# Side-chain swaps in a minibinder against BolA

An exposed isoleucine sat beside an arginine, near the start of a helix, at one end of the binding site on BolA, a DNA-binding transcriptional regulator from Paracoccaceae. From there the site ran across a sheet to a histidine-rich loop. The starting design, a 63-residue minibinder, laid two helices over this surface.

Target sequence: MIKLERTADHIEKTLREAFNPQELEVSDVSEAHRGHSGFQEGGESHFEVRITATHFSGMSRIAQHRAIHAALGRDCIERIHALALTVRGV

Starting binder: MTEEEIIIEIYEIFQEWMRRFERRFGEPPDPFTYEFMKNVFIKLAEEEIAALRAKKKKKKKKR

Here is the predicted structure of the unmutated complex.
Amino acid sequence: MIKLERTADHIEKTLREAFNPQELEVSDVSEAHRGHSGFQEGGESHFEVRITATHFSGMSRIAQHRAIHAALGRDCIERIHALALTVRGV
Amino acid sequence: MTEEEIIIEIYEIFQEWMRRFERRFGEPPDPFTYEFMKNVFIKLAEEEIAALRAKKKKKKKKR
């Protein structure tokens, strides 16, 4: 039996490995899209990430955004419709 | 980096996201997804500008 990895779990694993964060929360928030055009059943489209890590201290907010996108990679970023980030340094 | 430069860069990142979305999915983002990401980039700009202003305030106090 093969278990398919949910996108939220993939995001969480990837960001833990890349940044060893003090806090990390990944939420699939696709259900808020229900009732609007473009909604896809099964989720996997809209994500929120809250992350706190030493790596982000002293970085600009734009640099933090870019670092997270780089860590997730093109394949992950292009699978989803939207990603909201709340990023903190220590 | 100036506040104007921050706004321009984030606007360009938002425009690139819209272009990539349309390339990937064959249509521009729907209104809900558009507003979702617009708010993401507005928040990013506000945070960057606030950080820049805090730096300027800190430099003034050191004089």

All structures and binding effects described here were predicted by computer, and none was measured. Each trial swapped binder residues in the template, meaning the best design up to that point, and was compared with it.

## Trial 1

I10->F/R24->Q/V40->I was predicted to be strongly deleterious. In the template, I10 had touched target I62, R24 had formed a salt bridge with target E78, and V40 had rested on target A84. The variant could not be placed reliably, so the effects of added bulk and lost charge could not be separated.

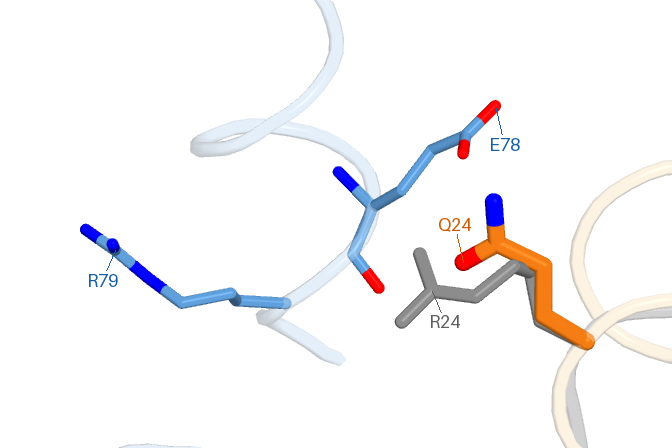
R24->Q laid onto the template's pose near target E78 and R79, with the old side chain gray, the new one orange and target residues blue. Each close-up shows one of several predicted models, with close polar atoms joined by dashes; the text counts only contacts that most of the models share.

## Trial 2

R24->K/L44->F gave a much poorer predicted binder. K24 still touched target E78 but made no salt bridge. On helix 2, F44 kept the leucine's contacts with target R61 and H65 and added I62. Meanwhile, binder E48 lost target I62 and binder F32 lost target H46, suggesting that the larger ring may have shifted the helix.

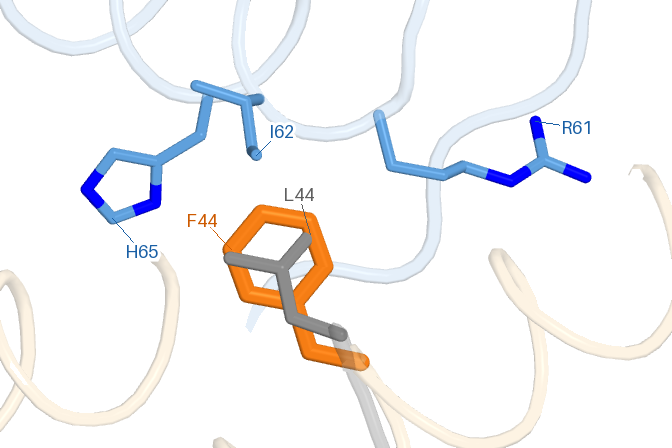
L44->F beside target R61, I62 and H65.

## Trial 3

The prediction for F25->P/E47->Q was severely deleterious, with no dependable pose. F25 had lain against target H81, and E47 against target R61. Proline removed an aromatic ring and could have distorted the end of helix 1, while glutamine removed a negative charge beside an arginine.

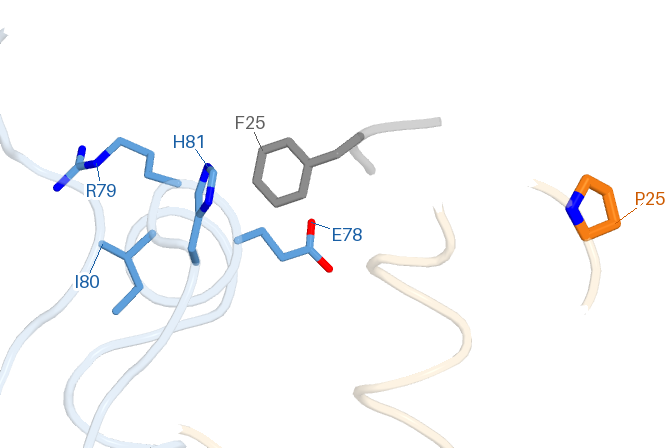
F25->P laid onto the template's pose near target E78, R79, I80 and H81.

## Trial 4

F36->M/E48->Q was a far poorer predicted binder. F36 had covered target V29, H46, A82 and A84, a patch that a flexible methionine might fill less well. Binder E48 had touched target S60, R61 and I62 and hydrogen-bonded to the R61 backbone. The variant's placement was too uncertain to show which swap mattered.

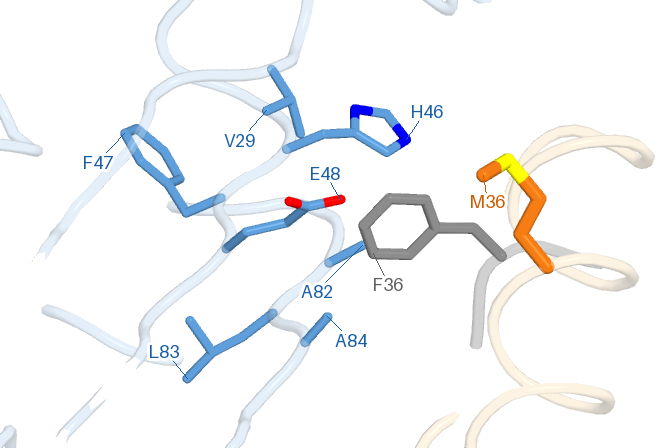
F36->M laid onto the template's pose among target V29, H46, F47, E48, A82, L83 and A84.

## Trial 5

R24->G/F25->Y/L44->F was predicted to be highly deleterious. Y25 stayed against target H81 and added hydrogen bonds to it and to the target R79 backbone, but G24 gave up target E78 and probably weakened helix 1. F44 again reached target I62, and binder F32 again lost target H46. That repetition cast suspicion on the phenylalanine without isolating it.

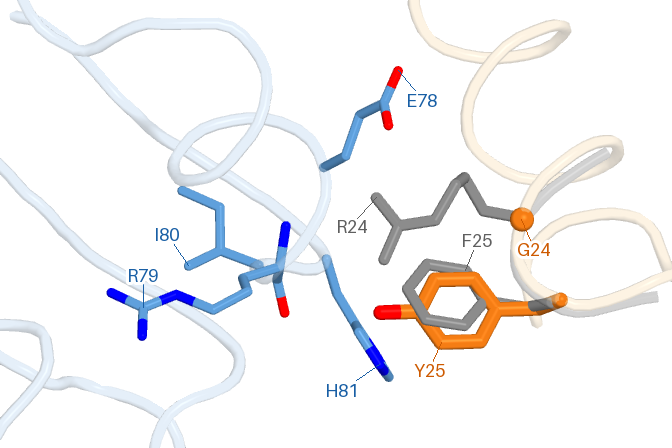
F25->Y and R24->G beside target E78, R79, I80 and H81.

## Trial 6

With R24->Y/K43->N, the design became a much poorer predicted binder. Tyrosine could not replace the salt bridge from R24 to target E78, and asparagine may have been too short for the hydrogen bond from K43 to target T86. No trustworthy pose emerged to check either idea.

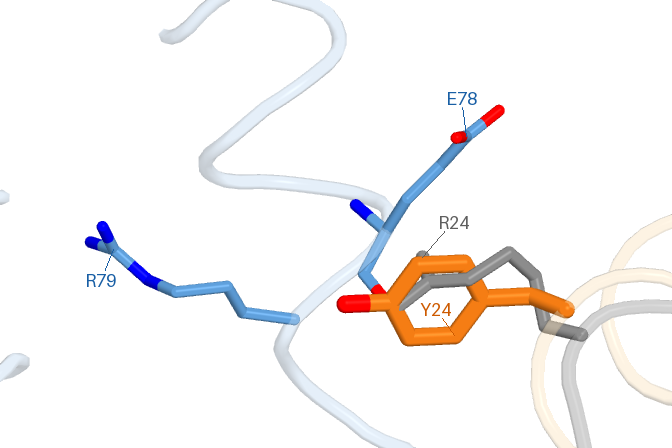
R24->Y laid onto the template's pose near target E78 and R79.

## Trial 7

I10->V/E48->Q was predicted to be strongly deleterious. Both binder positions had touched target I62. Valine trimmed a carbon from one, and glutamine neutralized the other while preserving its shape. These small changes left no reliable pose, and the old contacts did not explain so large a setback.

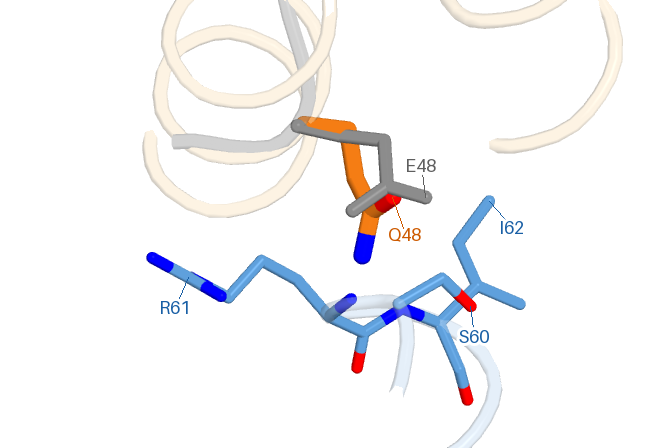
E48->Q laid onto the template's pose near target S60, R61 and I62.

## Trial 8

I13->M/E47->D/A51->D produced a better predicted binder and became the template. I13 had touched only target R66, whereas the longer M13 spread across target I62, H65 and R66. D47 stayed against target R61, and D51 formed a salt bridge with it where alanine had made no lasting contact.

Nearby, binder L44 reached target I62 and binder E48 gained a hydrogen bond to the I62 backbone. Fuller packing and charge pairing both plausibly helped, though no swap was tested alone.

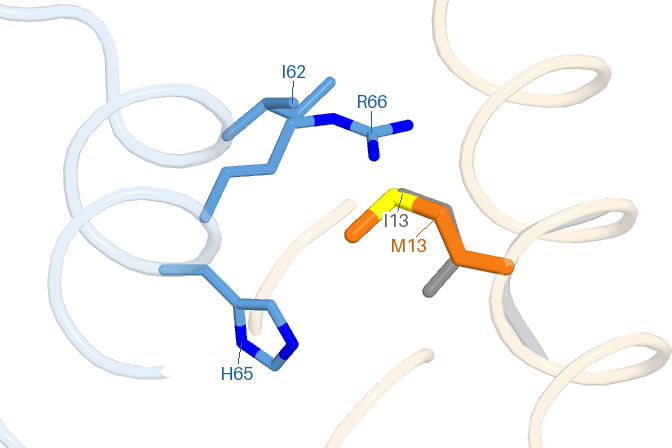
I13->M beside target I62, H65 and R66.

## Trial 9

On the new template, I10->V/E48->Q was predicted to be beneficial, and both swaps were kept. V10 still touched target I62. Q48 no longer touched target S60 but retained the packing and backbone hydrogen bonds with target R61 and I62.

The same pair had fared very badly in trial 7, so its effect depended on its surroundings. Perhaps M13 made up for the smaller valine, or D51 supplied the negative charge that position 48 gave up.

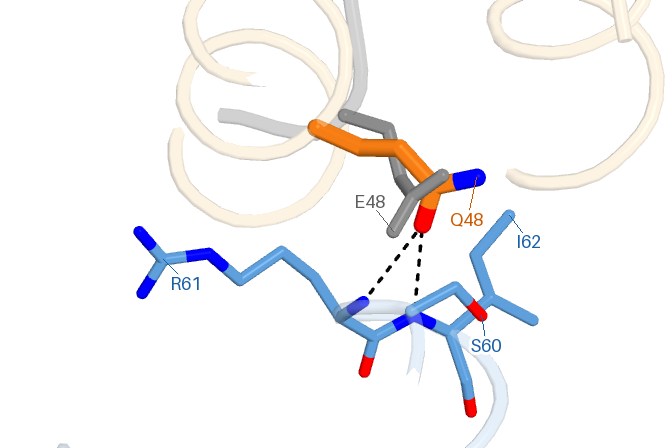
E48->Q beside target S60, R61 and I62.

## Trial 10

E9->W/Q48->L made a far poorer predicted binder, whose position on the target was unresolved. E9 had touched target I62 and formed a salt bridge with target R66, while Q48 had hydrogen-bonded to the target backbone. The hydrophobic replacements could reproduce neither polar interaction, a possible but unproven cause.

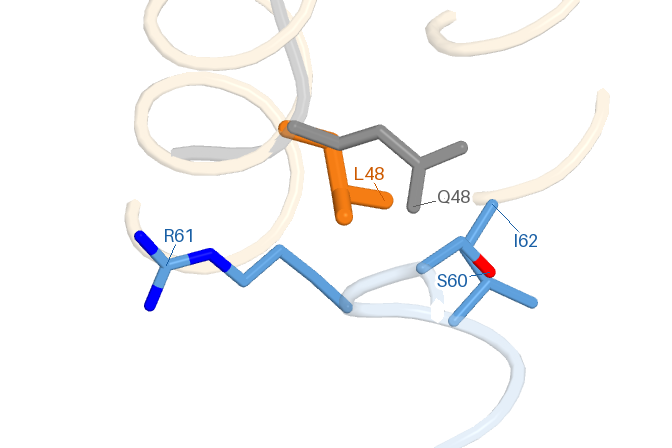
Q48->L laid onto the template's pose near target S60, R61 and I62.

## Trial 11

R24->Q/Q48->Y was predicted to be neutral, and the template stayed. Q24 touched target E78 much as R24 had, the salt bridge being already absent from this template. Y48 lay against target S60, R61 and I62 without the backbone hydrogen bonds, while binder W17 gained one to the target H81 backbone. The bonds from position 48 therefore seemed replaceable in this setting.

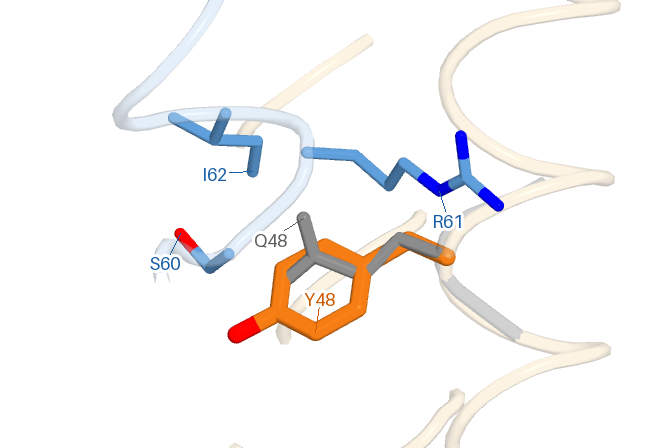
Q48->Y beside target S60, R61 and I62.

## Trial 12

For M1->Y/F25->L/F36->Y, the predicted effect was strongly deleterious. Y1 made fuller contact with target I62, and L25 still touched target H81. Y36, however, left the phenylalanine's patch on target V29, H46, A82 and A84, instead touching target H33 and hydrogen-bonding to target E48. Binder F32 also lost target H46. The hydroxyl may have drawn the ring out of a largely nonpolar seat.

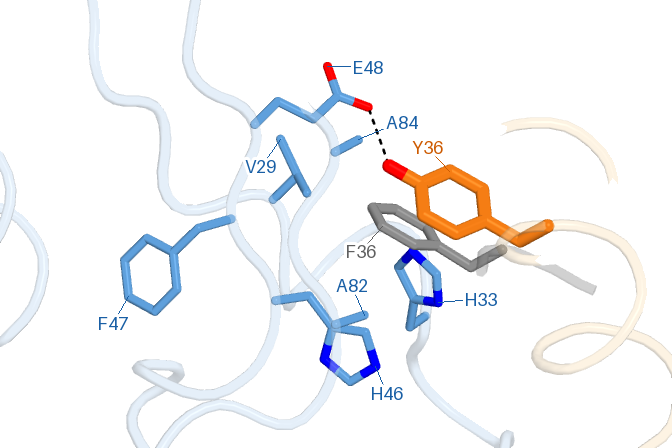
F36->Y among target V29, H33, H46, F47, E48, A82 and A84.

## Trial 13

V10->I/M13->Q yielded a much poorer predicted binder with no credible pose. V10 had touched target I62, and M13 had spanned target I62, H65 and R66. Because isoleucine at position 10 had been compatible with the trial 8 design, the likelier problem was a polar amide replacing methionine's nonpolar tip.

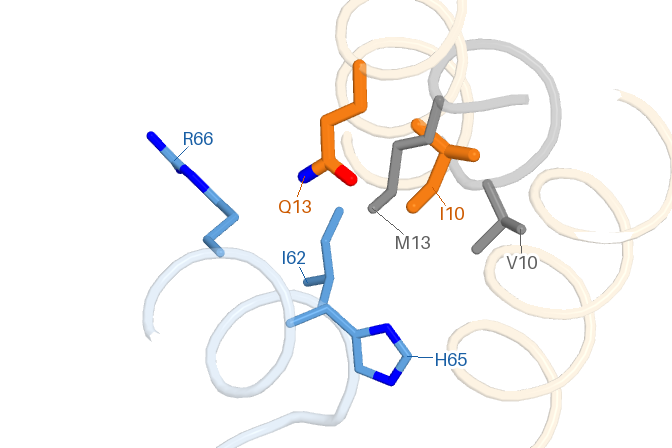
M13->Q and V10->I beside target I62, H65 and R66.

## Trial 14

R24->V/F41->Y was predicted to be beneficial and became the template. V24 kept the contact with target E78, while Y41 gave up the phenylalanine's packing on target H65 and only grazed target H69. The gains appeared elsewhere: binder R20 settled against target I77 and E78, and binder W17 hydrogen-bonded to the target H81 backbone. Helix 1 may have seated better, though neither swap could be credited alone.

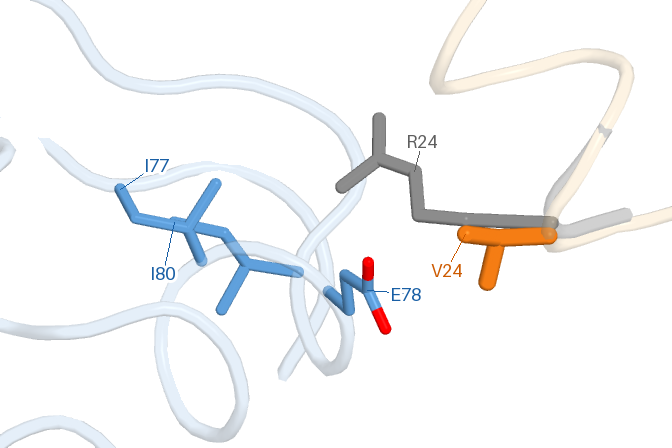
R24->V beside target I77, E78 and I80.

## Trial 15

T33->D/M37->L/L44->N was a far poorer predicted binder. D33 hydrogen-bonded to target H46 and H81 but lost the threonine's packing on H46. L37 kept target A82 and lost L83. N44 hydrogen-bonded to target H65 but no longer reached target R61 or I62. Binder E16 also replaced E9 in pairing with target R66. The new polar bonds apparently did not repay the lost packing.

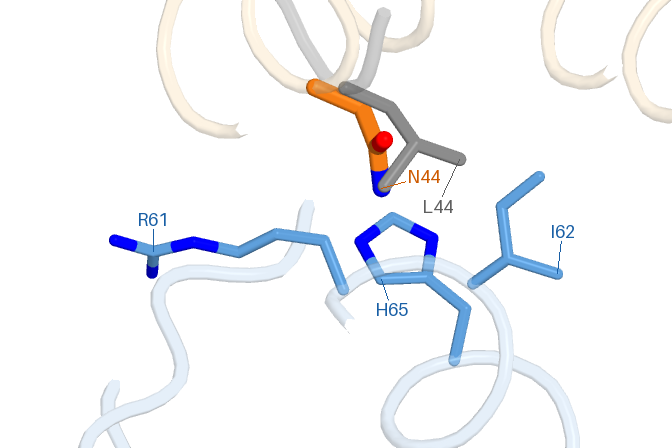
L44->N beside target R61, I62 and H65.

## Trial 16

I6->V/D51->T made no clear difference to predicted binding and was not kept. Binder position 6 only brushed target I62 with either side chain. T51 lost the salt bridge to target R61 and scarcely reached it. That bridge appeared dispensable here, perhaps because binder D47 offered another negative charge nearby.

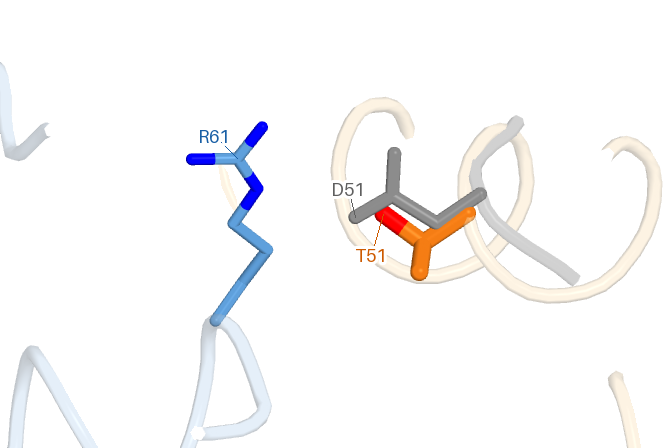
D51->T beside target R61.

## Trial 17

E9->R/L44->V was predicted to be severely deleterious, and the complex could not be modelled with confidence. R9 put a positive charge where glutamate had paired with target R66. Valine, shorter and less suited to a helix, replaced a leucine that had spanned target R61, I62 and H65. Either change could have been costly.

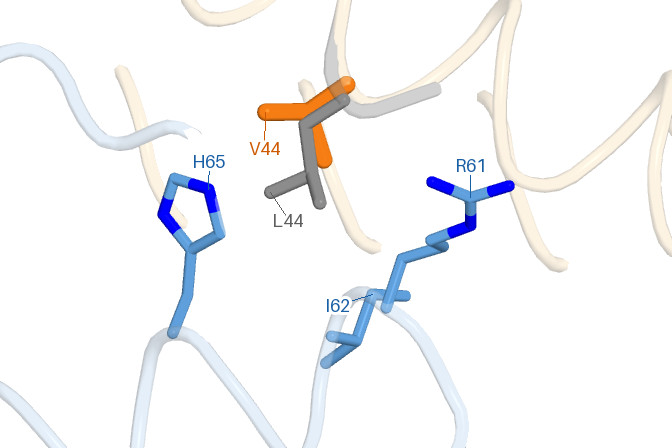
L44->V laid onto the template's pose near target R61, I62 and H65.

## Trial 18

F21->H/M37->K gave a poorer predicted binder. H21 touched target H81 as phenylalanine had. K37 kept target A82 but traded methionine's packing on target L83 for a hydrogen bond to its backbone, and binder T33 lost its packing on target H46. As in trial 15, greater polarity seemed a poor exchange for nonpolar contact.

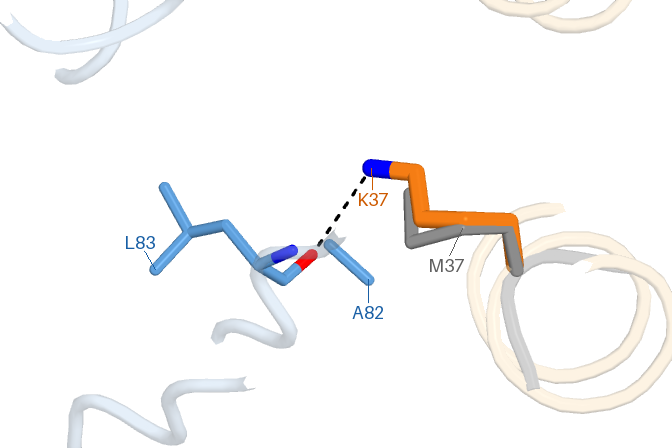
M37->K beside target A82 and L83.

## The final design

The best design came from trial 14 and was a far better predicted binder than the start, with a confidently modelled interface. It carried I10->V/I13->M/R24->V/F41->Y/E47->D/E48->Q/A51->D.

Final binder: MTEEEIIIEVYEMFQEWMRRFERVFGEPPDPFTYEFMKNVYIKLAEDQIADLRAKKKKKKKKR

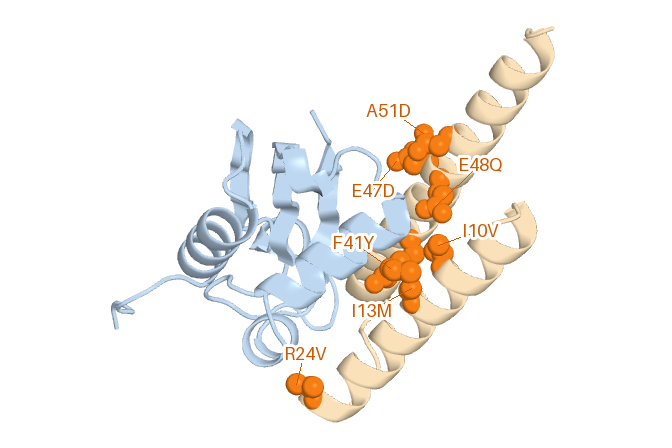
The final complex, with the target pale blue, the binder pale orange and side chains that differ from the start as orange spheres.

## What the predictions favor against BolA

Around target I62 and H65, the predictions favored flexible nonpolar side chains, binder M13 and L44, with the smaller V10 alongside. The neighboring arginines suited acidic partners: binder E9 for target R66, and D47 and D51 for target R61, although D51 appeared replaceable. Once the trial 8 swaps were in place, binder Q48 suited the target backbone at R61 and I62, and tyrosine was also tolerated.

On the sheet, the favored designs kept binder F36 over target V29, H46, A82 and A84, M37 on target A82 and L83, and V40 on target A84. Binder F32 and T33 held target H46, while W17, F21 and F25 surrounded target H81. Beside target E78, binder position 24 did not need a charge, and the final design placed V24 there, with R23 supplying a salt bridge.

The predictions argued against losing the acid at binder position 9, putting polar groups at 13, 36 or 37, replacing L44, or placing glycine at 24 or proline at 25. Each warning came from combined swaps and so remained an inference. Overall, the models favored preserving nonpolar packing over adding hydrogen bonds at its expense, and a pair of swaps that hurt one template could still help another.